Engineer: How does an antibody fit a site on L-rhamnose 1-epimerase where aromatic rings and methionines, which favor burial, lie beside acidic groups that need water or polar partners?

The target is: MQRMAFMIRLKPEKIPEYKDLHANAWPGILKQISACNIRNYTIFLRQPENLLVGVYEYHGDDHDADMARMGEDPETRKWWALTDPCQMPLESAGPGEWWSPLEEVFHHD

The starting Fv is: VH: EVQLVQSGAEVKKPGSSVKVSCKASGYTSPPDFAHWVRQAPGQGLEWIGEINSLLGTTKYNQKFKDRATLTVDKSTSTAYMELSSLRSEDTAVYYCARIFVLMIPGNVHVWGQGTLVTVSS VL: DIQMTQSPSSVSASVGDRVTITCKASQSVGNYYAWYQQKPGKSPKLLIYKYYNLRSGVPSRFSDSGSGTDFTLTISSLQPEDFATYFCQQLYSAPVTFGGGTKVEIK

Folding the sequences together gives this model.
């Protein structure tokens, strides 16, 4: 099992839409997340900086293969077409980086 | 399945410009990054720059910043690279590579077939 | 700019051989690096993208190790389809830079 954490900015004007989308997440999206071995997926929002922090546990054997499989799902692509326009990469994001990964520096069960 | 198709080979004279296209098919409008990389005959790979298809923001290799222009037409899912003031050393195969951004980290890398640009007098 | 120094520039090997390719970055890139395979007349193909643990459908005989400034790609038992040129790439900061390549040739 791997713990994953990542960060991105949320456009201020899109905050209500983003919250509403996730309050009413599509059952097919939730099923796909579970099918790709993701558990305990939580997204936090920090205002006034408008930063999203996503955290989850990956319980599979090949994270890249599972993410590629998720990206092939038509319903997931429709979902991302709604959520991605709400987001902005961090100013510090490197080449090709959308969500910026966070380093785990402490864990206690 | 995502595929990238680039425009055909071009022969150009020194001092002119070239515009290479890169069309994505097999999906609609997710945010992605289009990278442009070239390879001169018998040489390694050289990054020209990237464009964020959603934001329209660009990053350029400083070597090309005054001559290269990256653009995207969202309505056709087509990225473009224009290189001006061409020189013989710009003779290369030009590749586009697109990175499709996922809500969860995990990028998909797809490369176009390449476009040969020959600059000769 | 981060320079990527790749060695060897070529290696002559037989089917079944173990091949090791090294790459050194002029400053730390952490895990923001990738390995590509390129066959003559073809576009590069992503093998491994370390930070996202992306393995683009590659056989288990391909492995990588290292982090920061020193990375190694290993082919544990070379197959006929593995004769190609291999490149390392850093994605830590712009400009994105590549190693000079390692040509793996049949002995």
């Amino acid at each position: 099992m791997q713990r994953m954490a990542f960060m991105i900015r949320l456009k201020p004007e899109k905050i209500p839409e983003y919250k509403d989308l996730h309050a009413n997440a599509w059952p097919g999206i939730l099923k796909q997340i579970s099918a790709c071995n993701i558990r305990n997926y939580t997204i936090f929002l920090r205002q006034p900086e408008n930063l999203l922090v996503g955290v989850y546990e990956y319980h599979g054997d090949d994270h890249d293969a599972d993410m590629a499989r998720m990206g092939e799902d038509p319903e997931t692509r429709k979902w991302w077409a709604l959520t991605d326009p709400c987001q902005m990469p961090l100013e510090s994001a490197g080449p090709g980086e959308w969500w910026s990964p966070l380093e785990e520096v402490f864990h206690h069960d | 399945e995502v595929q990238l198709v680039q425009s055909g080979a071009e022969v150009k004279k020194p001092g002119s410009s070239v515009k290479v296209s890169c069309k994505a098919s097999g999906y609609t409008s997710p945010p992605d990054f289009a990278h442009w990389v070239r390879q001169a005959p018998g040489q390694g790979l050289e990054w020209i720059g990237e464009i964020n298809s959603l934001l329209g923001t660009t990053k350029y290799n400083q070597k090309f910043k005054d001559r290269a222009t990256l653009t995207v037409d969202k309505s056709t899912s087509t990225a473009y690279m224009e290189l001006s003031s061409l020189r013989s050393e710009d003779t290369a195969v030009y590749y586009c590579a697109r990175i499709f951004v996922l809500m969860i980290p995990g990028n998909v890398h797809v490369w176009g077939q390449g476009t040969l640009v020959t600059v000769s007098s | 700019d981060i320079q990527m120094t790749q060695s060897p520039s070529s290696v002559s090997a037989s089917v079944g051989d173990r091949v090791t390719i090294t790459c050194k970055a002029s400053q730390s890139v952490g895990n923001y690096y990738a390995w590509y395979q390129q066959k003559p007349g073809k576009s590069p193909k992503l093998l491994i993208y370390k930070y996202y643990n992306l393995r683009s459908g590659v056989p288990s005989r391909f492995s990588d190790s290292g982090s920061g400034t020193d990375f190694t790609l290993t082919i544990s038992s070379l197959q006929p389809e593995d004769f190609a040129t291999y490149f390392c790439q850093q994605l830590y900061s712009a400009p994105v830079t590549f190693g000079g390549g390692t040509k793996v040739e049949i002995k």

Analyst: All the structures and binding effects discussed here are computed predictions, not measurements. Numbering is sequential along each chain. Binder residues carry VH or VL, and unprefixed residues are the target's.

Engineer: Take VH V101I+P105F in CDR-H3. The valine sits against W98, and the proline against F6.

Analyst: The pair ranks better than the start and becomes the working design. The isoleucine keeps W98, while the phenylalanine reaches I38, Y41, Y56, M67, M70 and W80. Filling that hydrophobic pocket may help, though this design cannot separate the two mutations.

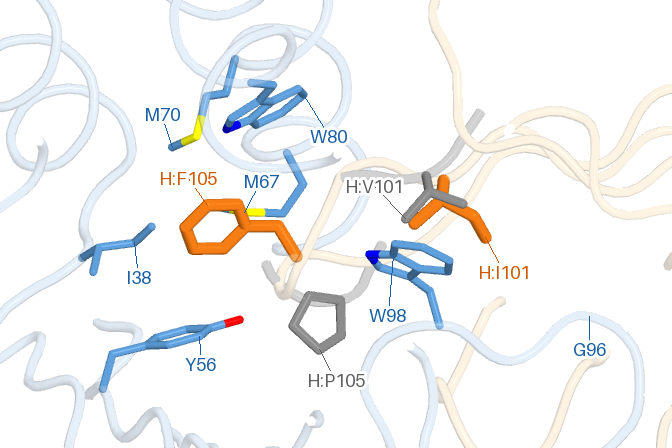
VH V101I+P105F, old side chains gray and new ones orange, with target residues including Y56, M67, W80 and W98 in blue. In every panel, a dashed line is a polar contact in that particular model; a bond that most other predictions lack is treated as absent in the text.

Engineer: What about VH T28I? That CDR-H1 threonine has no lasting target contact.

Analyst: It ranks better and is kept. The isoleucine makes no lasting contact either, but VH P30 now meets W80 and D84, suggesting an indirect effect on how the loop sits.

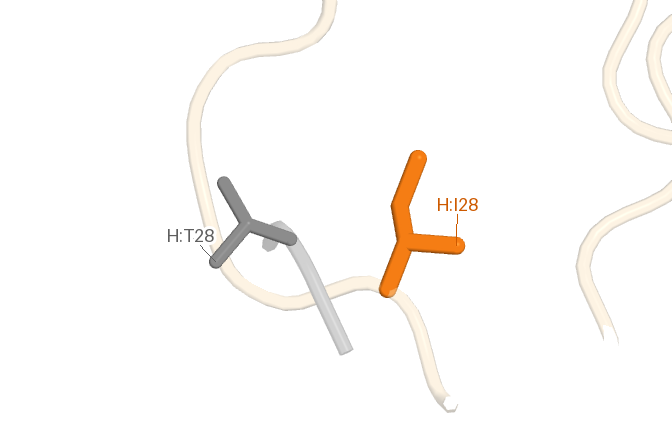
VH T28I, with the old binder overlaid on the new pose.

Engineer: And VL N53E, at a CDR-L2 asparagine that stays off the target?

Analyst: That ranks far worse and is dropped. The glutamate also stays clear, while VH P30 loses W80 and D84. The contacts do not readily explain so large a penalty.

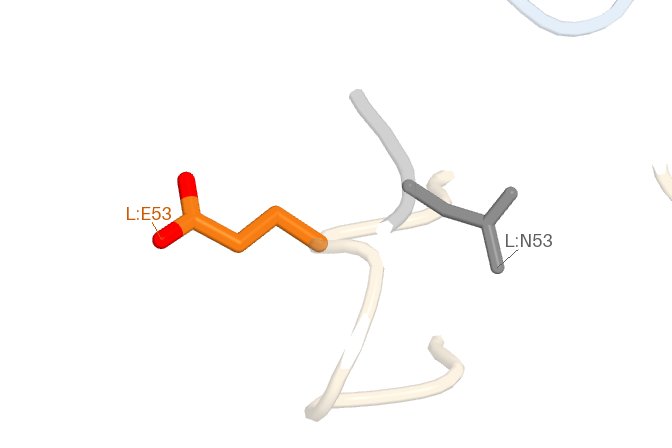
VL N53E, with the old binder overlaid on the new pose.

Engineer: VH I101 now just grazes G96, E97 and W98. How does VH I101S fare?

Analyst: It ranks worse, so isoleucine stays. Serine only brushes W98, and VH P30 again loses its contacts. A nonpolar side chain probably suits the neighboring indole better than a small hydroxyl.

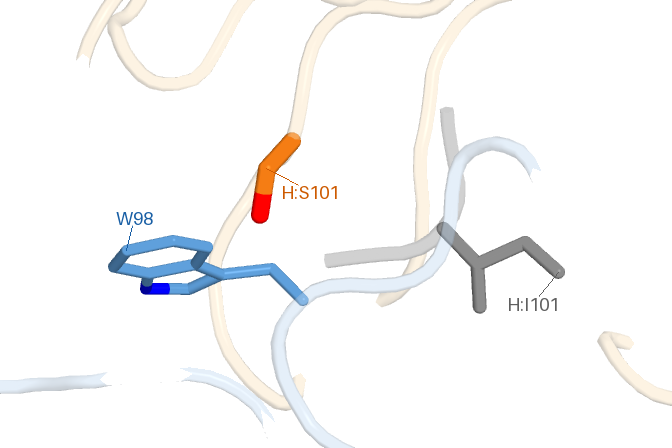
VH I101S beside target W98, with the old binder overlaid on the new pose.

Engineer: Consider VL S56D+V96A. The CDR-L2 serine skims D62 and D64, and the CDR-L3 valine rests on P95.

Analyst: This design ranks worse, and neither mutation is kept. The aspartate finds no steady partner, while alanine still meets P95. Thinner cover over that proline or added charge near an acidic patch could be responsible.

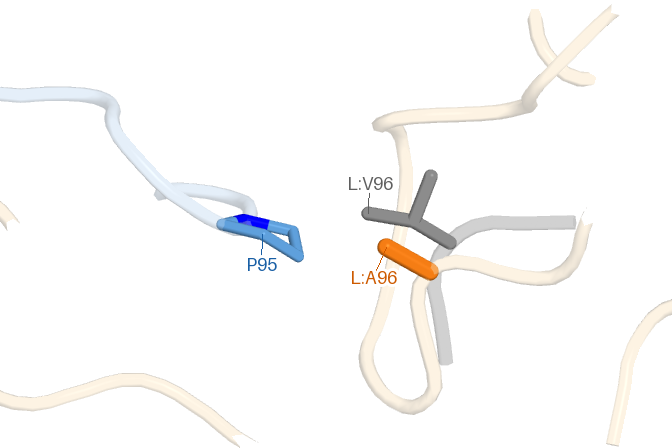
VL V96A beside target P95.

Engineer: In CDR-H1, VH P31 lies against D84 and W98. What does VH P31N do?

Analyst: It ranks better and joins the working design. Asparagine retains W98 and hydrogen-bonds to D84. The likely benefit is a donor for the carboxylate, which proline cannot supply.

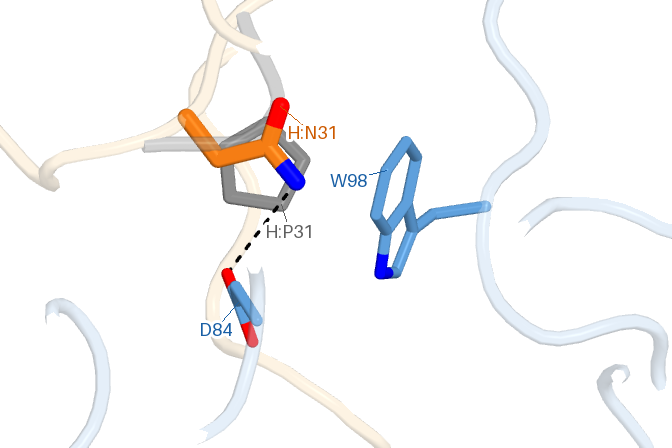
VH P31N with target D84 and W98.

Engineer: Back in CDR-H3, what about VH M103G? The methionine presses against Y41 and W80.

Analyst: The design ranks far better, and glycine is carried forward. It only grazes W80, D84 and W99, while VH P30 gains R77. Methionine may crowd the site, or glycine may allow a more comfortable backbone turn. A side chain can make contacts and still cost more than it contributes.

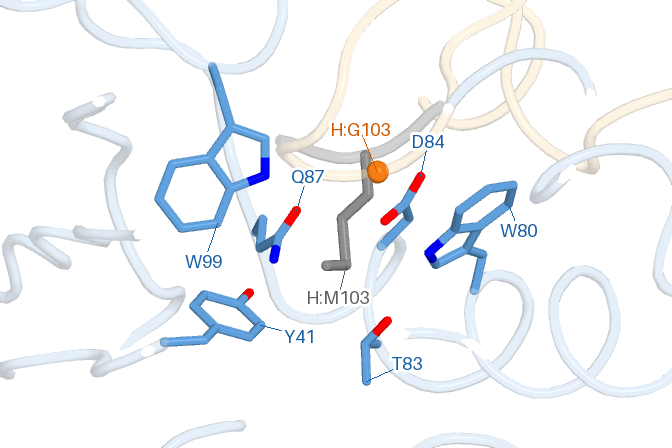
VH M103G among target Y41, W80, D84 and W99.

Engineer: Its neighbor VH I104 touches F6, Y41, G54 and W99. How does VH I104W compare?

Analyst: It ranks far worse, so isoleucine remains. Tryptophan holds Y41 and W99 but loses F6 and G54, and CDR-H1 loses contacts too. The rigid indole is probably too bulky for this space.

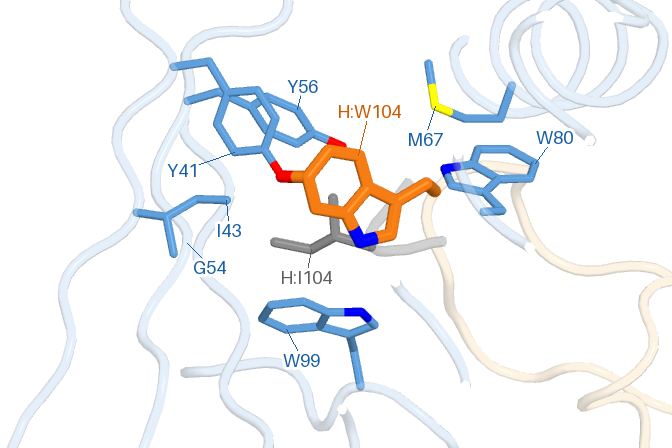
VH I104W among target Y41, G54, Y56 and W99.

Engineer: Take VH L54F+F105P. The CDR-H2 leucine covers D84, P85 and W98, and the phenylalanine sits among I38, Y41, Y56, M67 and M70.

Analyst: Together they rank far worse and are set aside. The pose shifts, although VH F54 keeps the leucine's partners. Proline meets F6, Y41, Y56 and W99, with a backbone hydrogen bond to Y56, but gives up I38 and both methionines. Vacating that part of the pocket is a plausible cost, though either mutation could contribute.

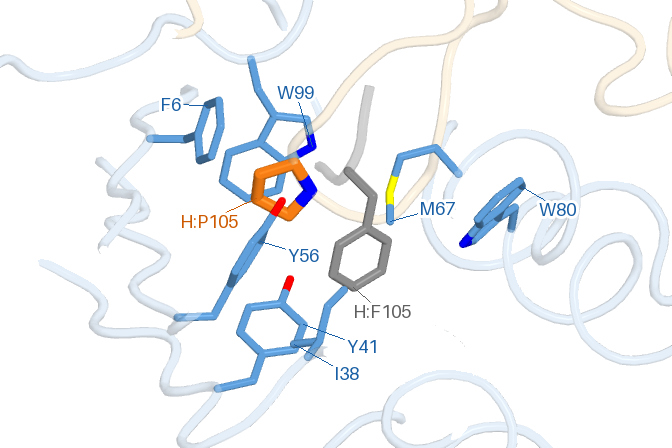
VH F105P with target F6, I38, Y41, Y56 and M67.

Engineer: What of VH F105V + VL Y52L? That changes the same pocket residue and a CDR-L2 tyrosine lying on P101.

Analyst: This also ranks far worse, leaving the working design unchanged. Valine touches F6, Y56 and H63, missing the methionines, and the leucine loses P101. Both smaller side chains appear to sacrifice packing, so neither takes the blame alone.

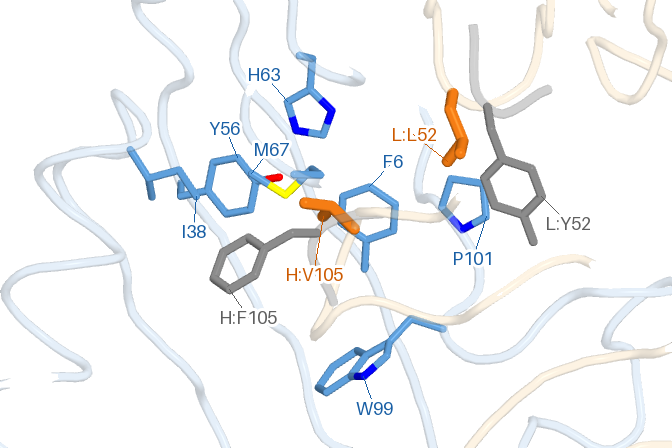
VH F105V + VL Y52L with target F6, Y56, H63 and P101.

Engineer: And VH N52S+G103T? The CDR-H2 asparagine brushes W98, and the glycine lightly meets W80, D84 and W99.

Analyst: The pair ranks far worse and is discarded. Serine still brushes W98, while threonine settles against M67, M70 and W80, and the CDR-H1 contacts rearrange. This fits the idea that a side chain at VH 103 gets in the way, although the serine's effect is not isolated.

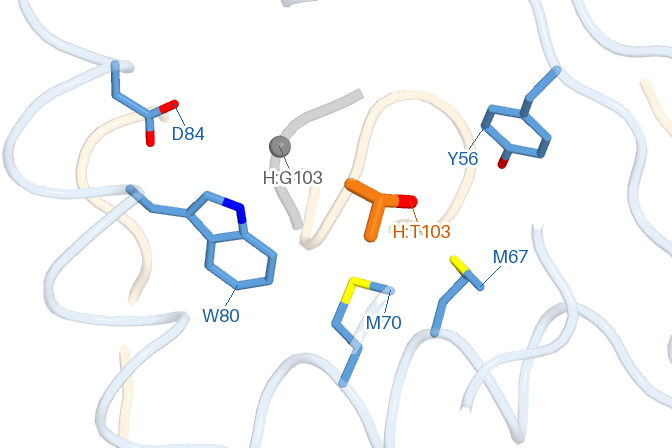
VH G103T among target M67, M70 and W80.

Engineer: How about VH F105L + VL L54N? The phenylalanine occupies its hydrophobic pocket, and the CDR-L2 leucine leans on D64.

Analyst: It ranks worse, so both old residues stay. VH L105 retains I38, Y56, M67 and M70 but loses Y41, and VL N54 scarcely reaches D64. Leucine may be an incomplete substitute for the ring, but the looser VL contact could also matter.

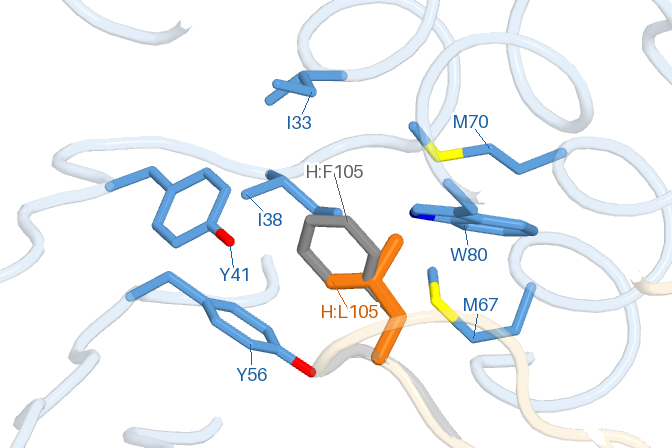
VH F105L among target I38, Y41, Y56, M67 and M70.

Engineer: What happens with VL Y52W, at the tyrosine on P101?

Analyst: It ranks about the same, and tyrosine is retained. Tryptophan keeps P101 and adds F6, so either aromatic seems acceptable, with no evident reward for the extra contact.

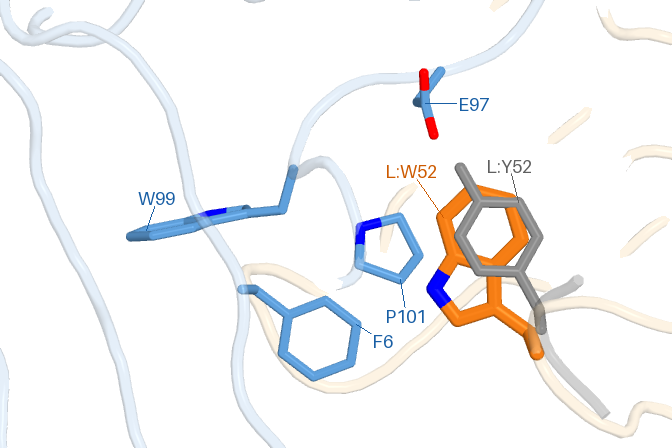
VL Y52W with target F6 and P101.

Engineer: And VL S56D alone? The serine now skims only D64.

Analyst: The ranking is essentially unchanged, and serine stays. Aspartate sits near the like-charged D62 without apparent penalty. That points toward VL V96A as the cost in the earlier pair, though the working design has since changed.

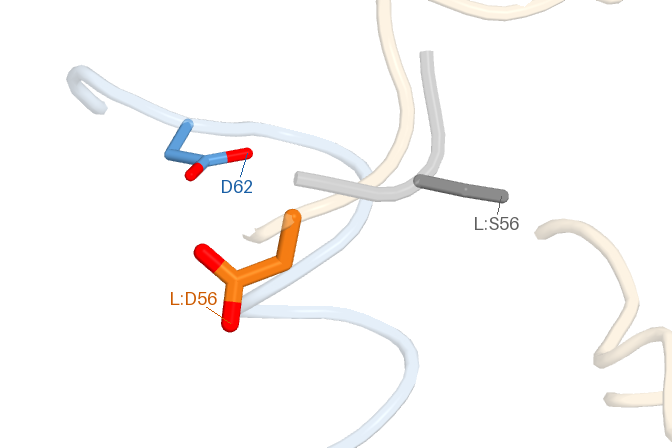
VL S56D near target D62.

Engineer: VH N31 hydrogen-bonds to D84 and touches W98. What does VH N31M give?

Analyst: A design that ranks far worse, so asparagine remains. Methionine holds neither partner, and VH Y27 and VH P30 lose contacts as well. Like proline, it has no side-chain donor, supporting the inference that the bond to D84 helps seat CDR-H1.

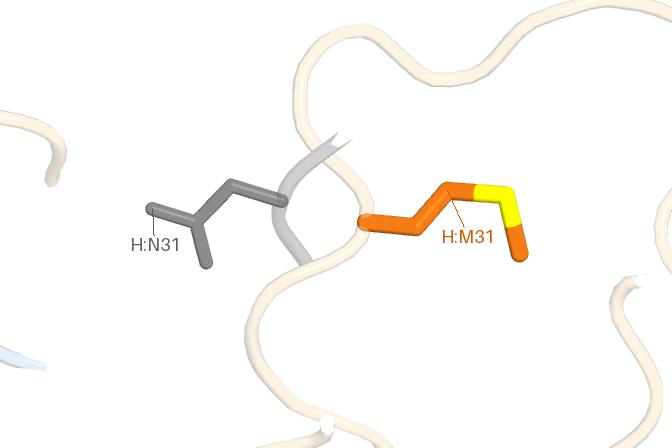
VH N31M, with the old binder overlaid on the new pose.

Engineer: Consider VH I101V + VL R55Y. The isoleucine rests on W98, and the CDR-L2 arginine's backbone hydrogen-bonds to D64.

Analyst: This ranks about level with the working design and is not adopted. Valine keeps W98, while tyrosine only grazes D64, without the bond. Unless the effects cancel, both are tolerated, hinting that VH P105F matters more than VH V101I in their shared design.

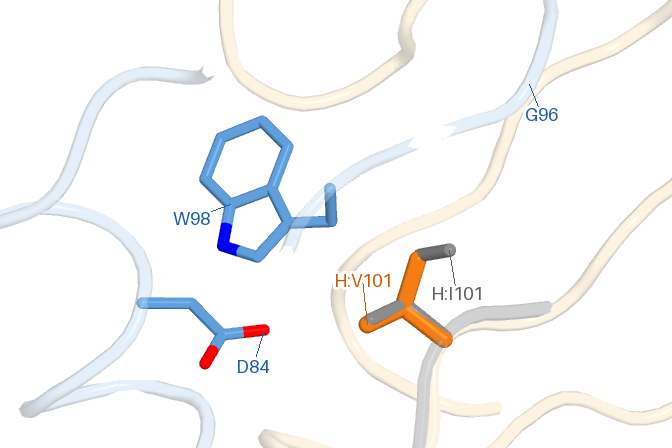
VH I101V with target D84, G96 and W98.

Engineer: Which design ranks best overall?

Analyst: The one carrying VH T28I+P31N+V101I+M103G+P105F, with VL unchanged. It ranks far better than the start, and its interface is predicted with confidence.

Its sequence is: VH: EVQLVQSGAEVKKPGSSVKVSCKASGYISPNDFAHWVRQAPGQGLEWIGEINSLLGTTKYNQKFKDRATLTVDKSTSTAYMELSSLRSEDTAVYYCARIFILGIFGNVHVWGQGTLVTVSS VL: DIQMTQSPSSVSASVGDRVTITCKASQSVGNYYAWYQQKPGKSPKLLIYKYYNLRSGVPSRFSDSGSGTDFTLTISSLQPEDFATYFCQQLYSAPVTFGGGTKVEIK

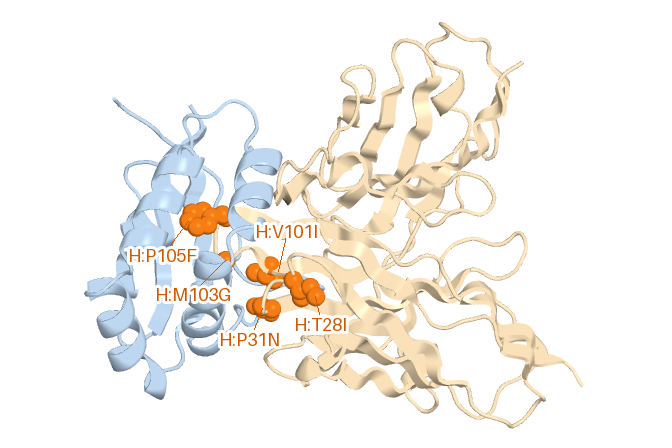
The whole final complex, target pale blue and binder pale orange, with side chains that differ from the start as orange spheres.

Engineer: So what does this target want from a binder?

Analyst: The predictions favor a hydrophobic CDR-H3 of the appropriate shape: phenylalanine at VH 105 among I38, Y41, Y56, M67 and M70, isoleucine at VH 104 against F6 and W99, glycine at VH 103, and isoleucine or valine at VH 101 on W98. In CDR-H1, they favor asparagine at VH 31 as a donor to D84, and isoleucine at VH 28, apparently acting indirectly.

Around that core, VH F33, VH L54 and VH L55 cover W98, while VH E50 hydrogen-bonds to the G96 backbone and VL Y32 to E97. An aromatic at VL 52 and valine at VL 96 appear to suit P101 and P95, respectively.

The predictions argue against serine at VH 101, bulk at VH 103, tryptophan at VH 104, losing the donor at VH 31, and glutamate at VL 53. They also disfavor smaller side chains at VH 105, though that evidence comes only from paired mutations.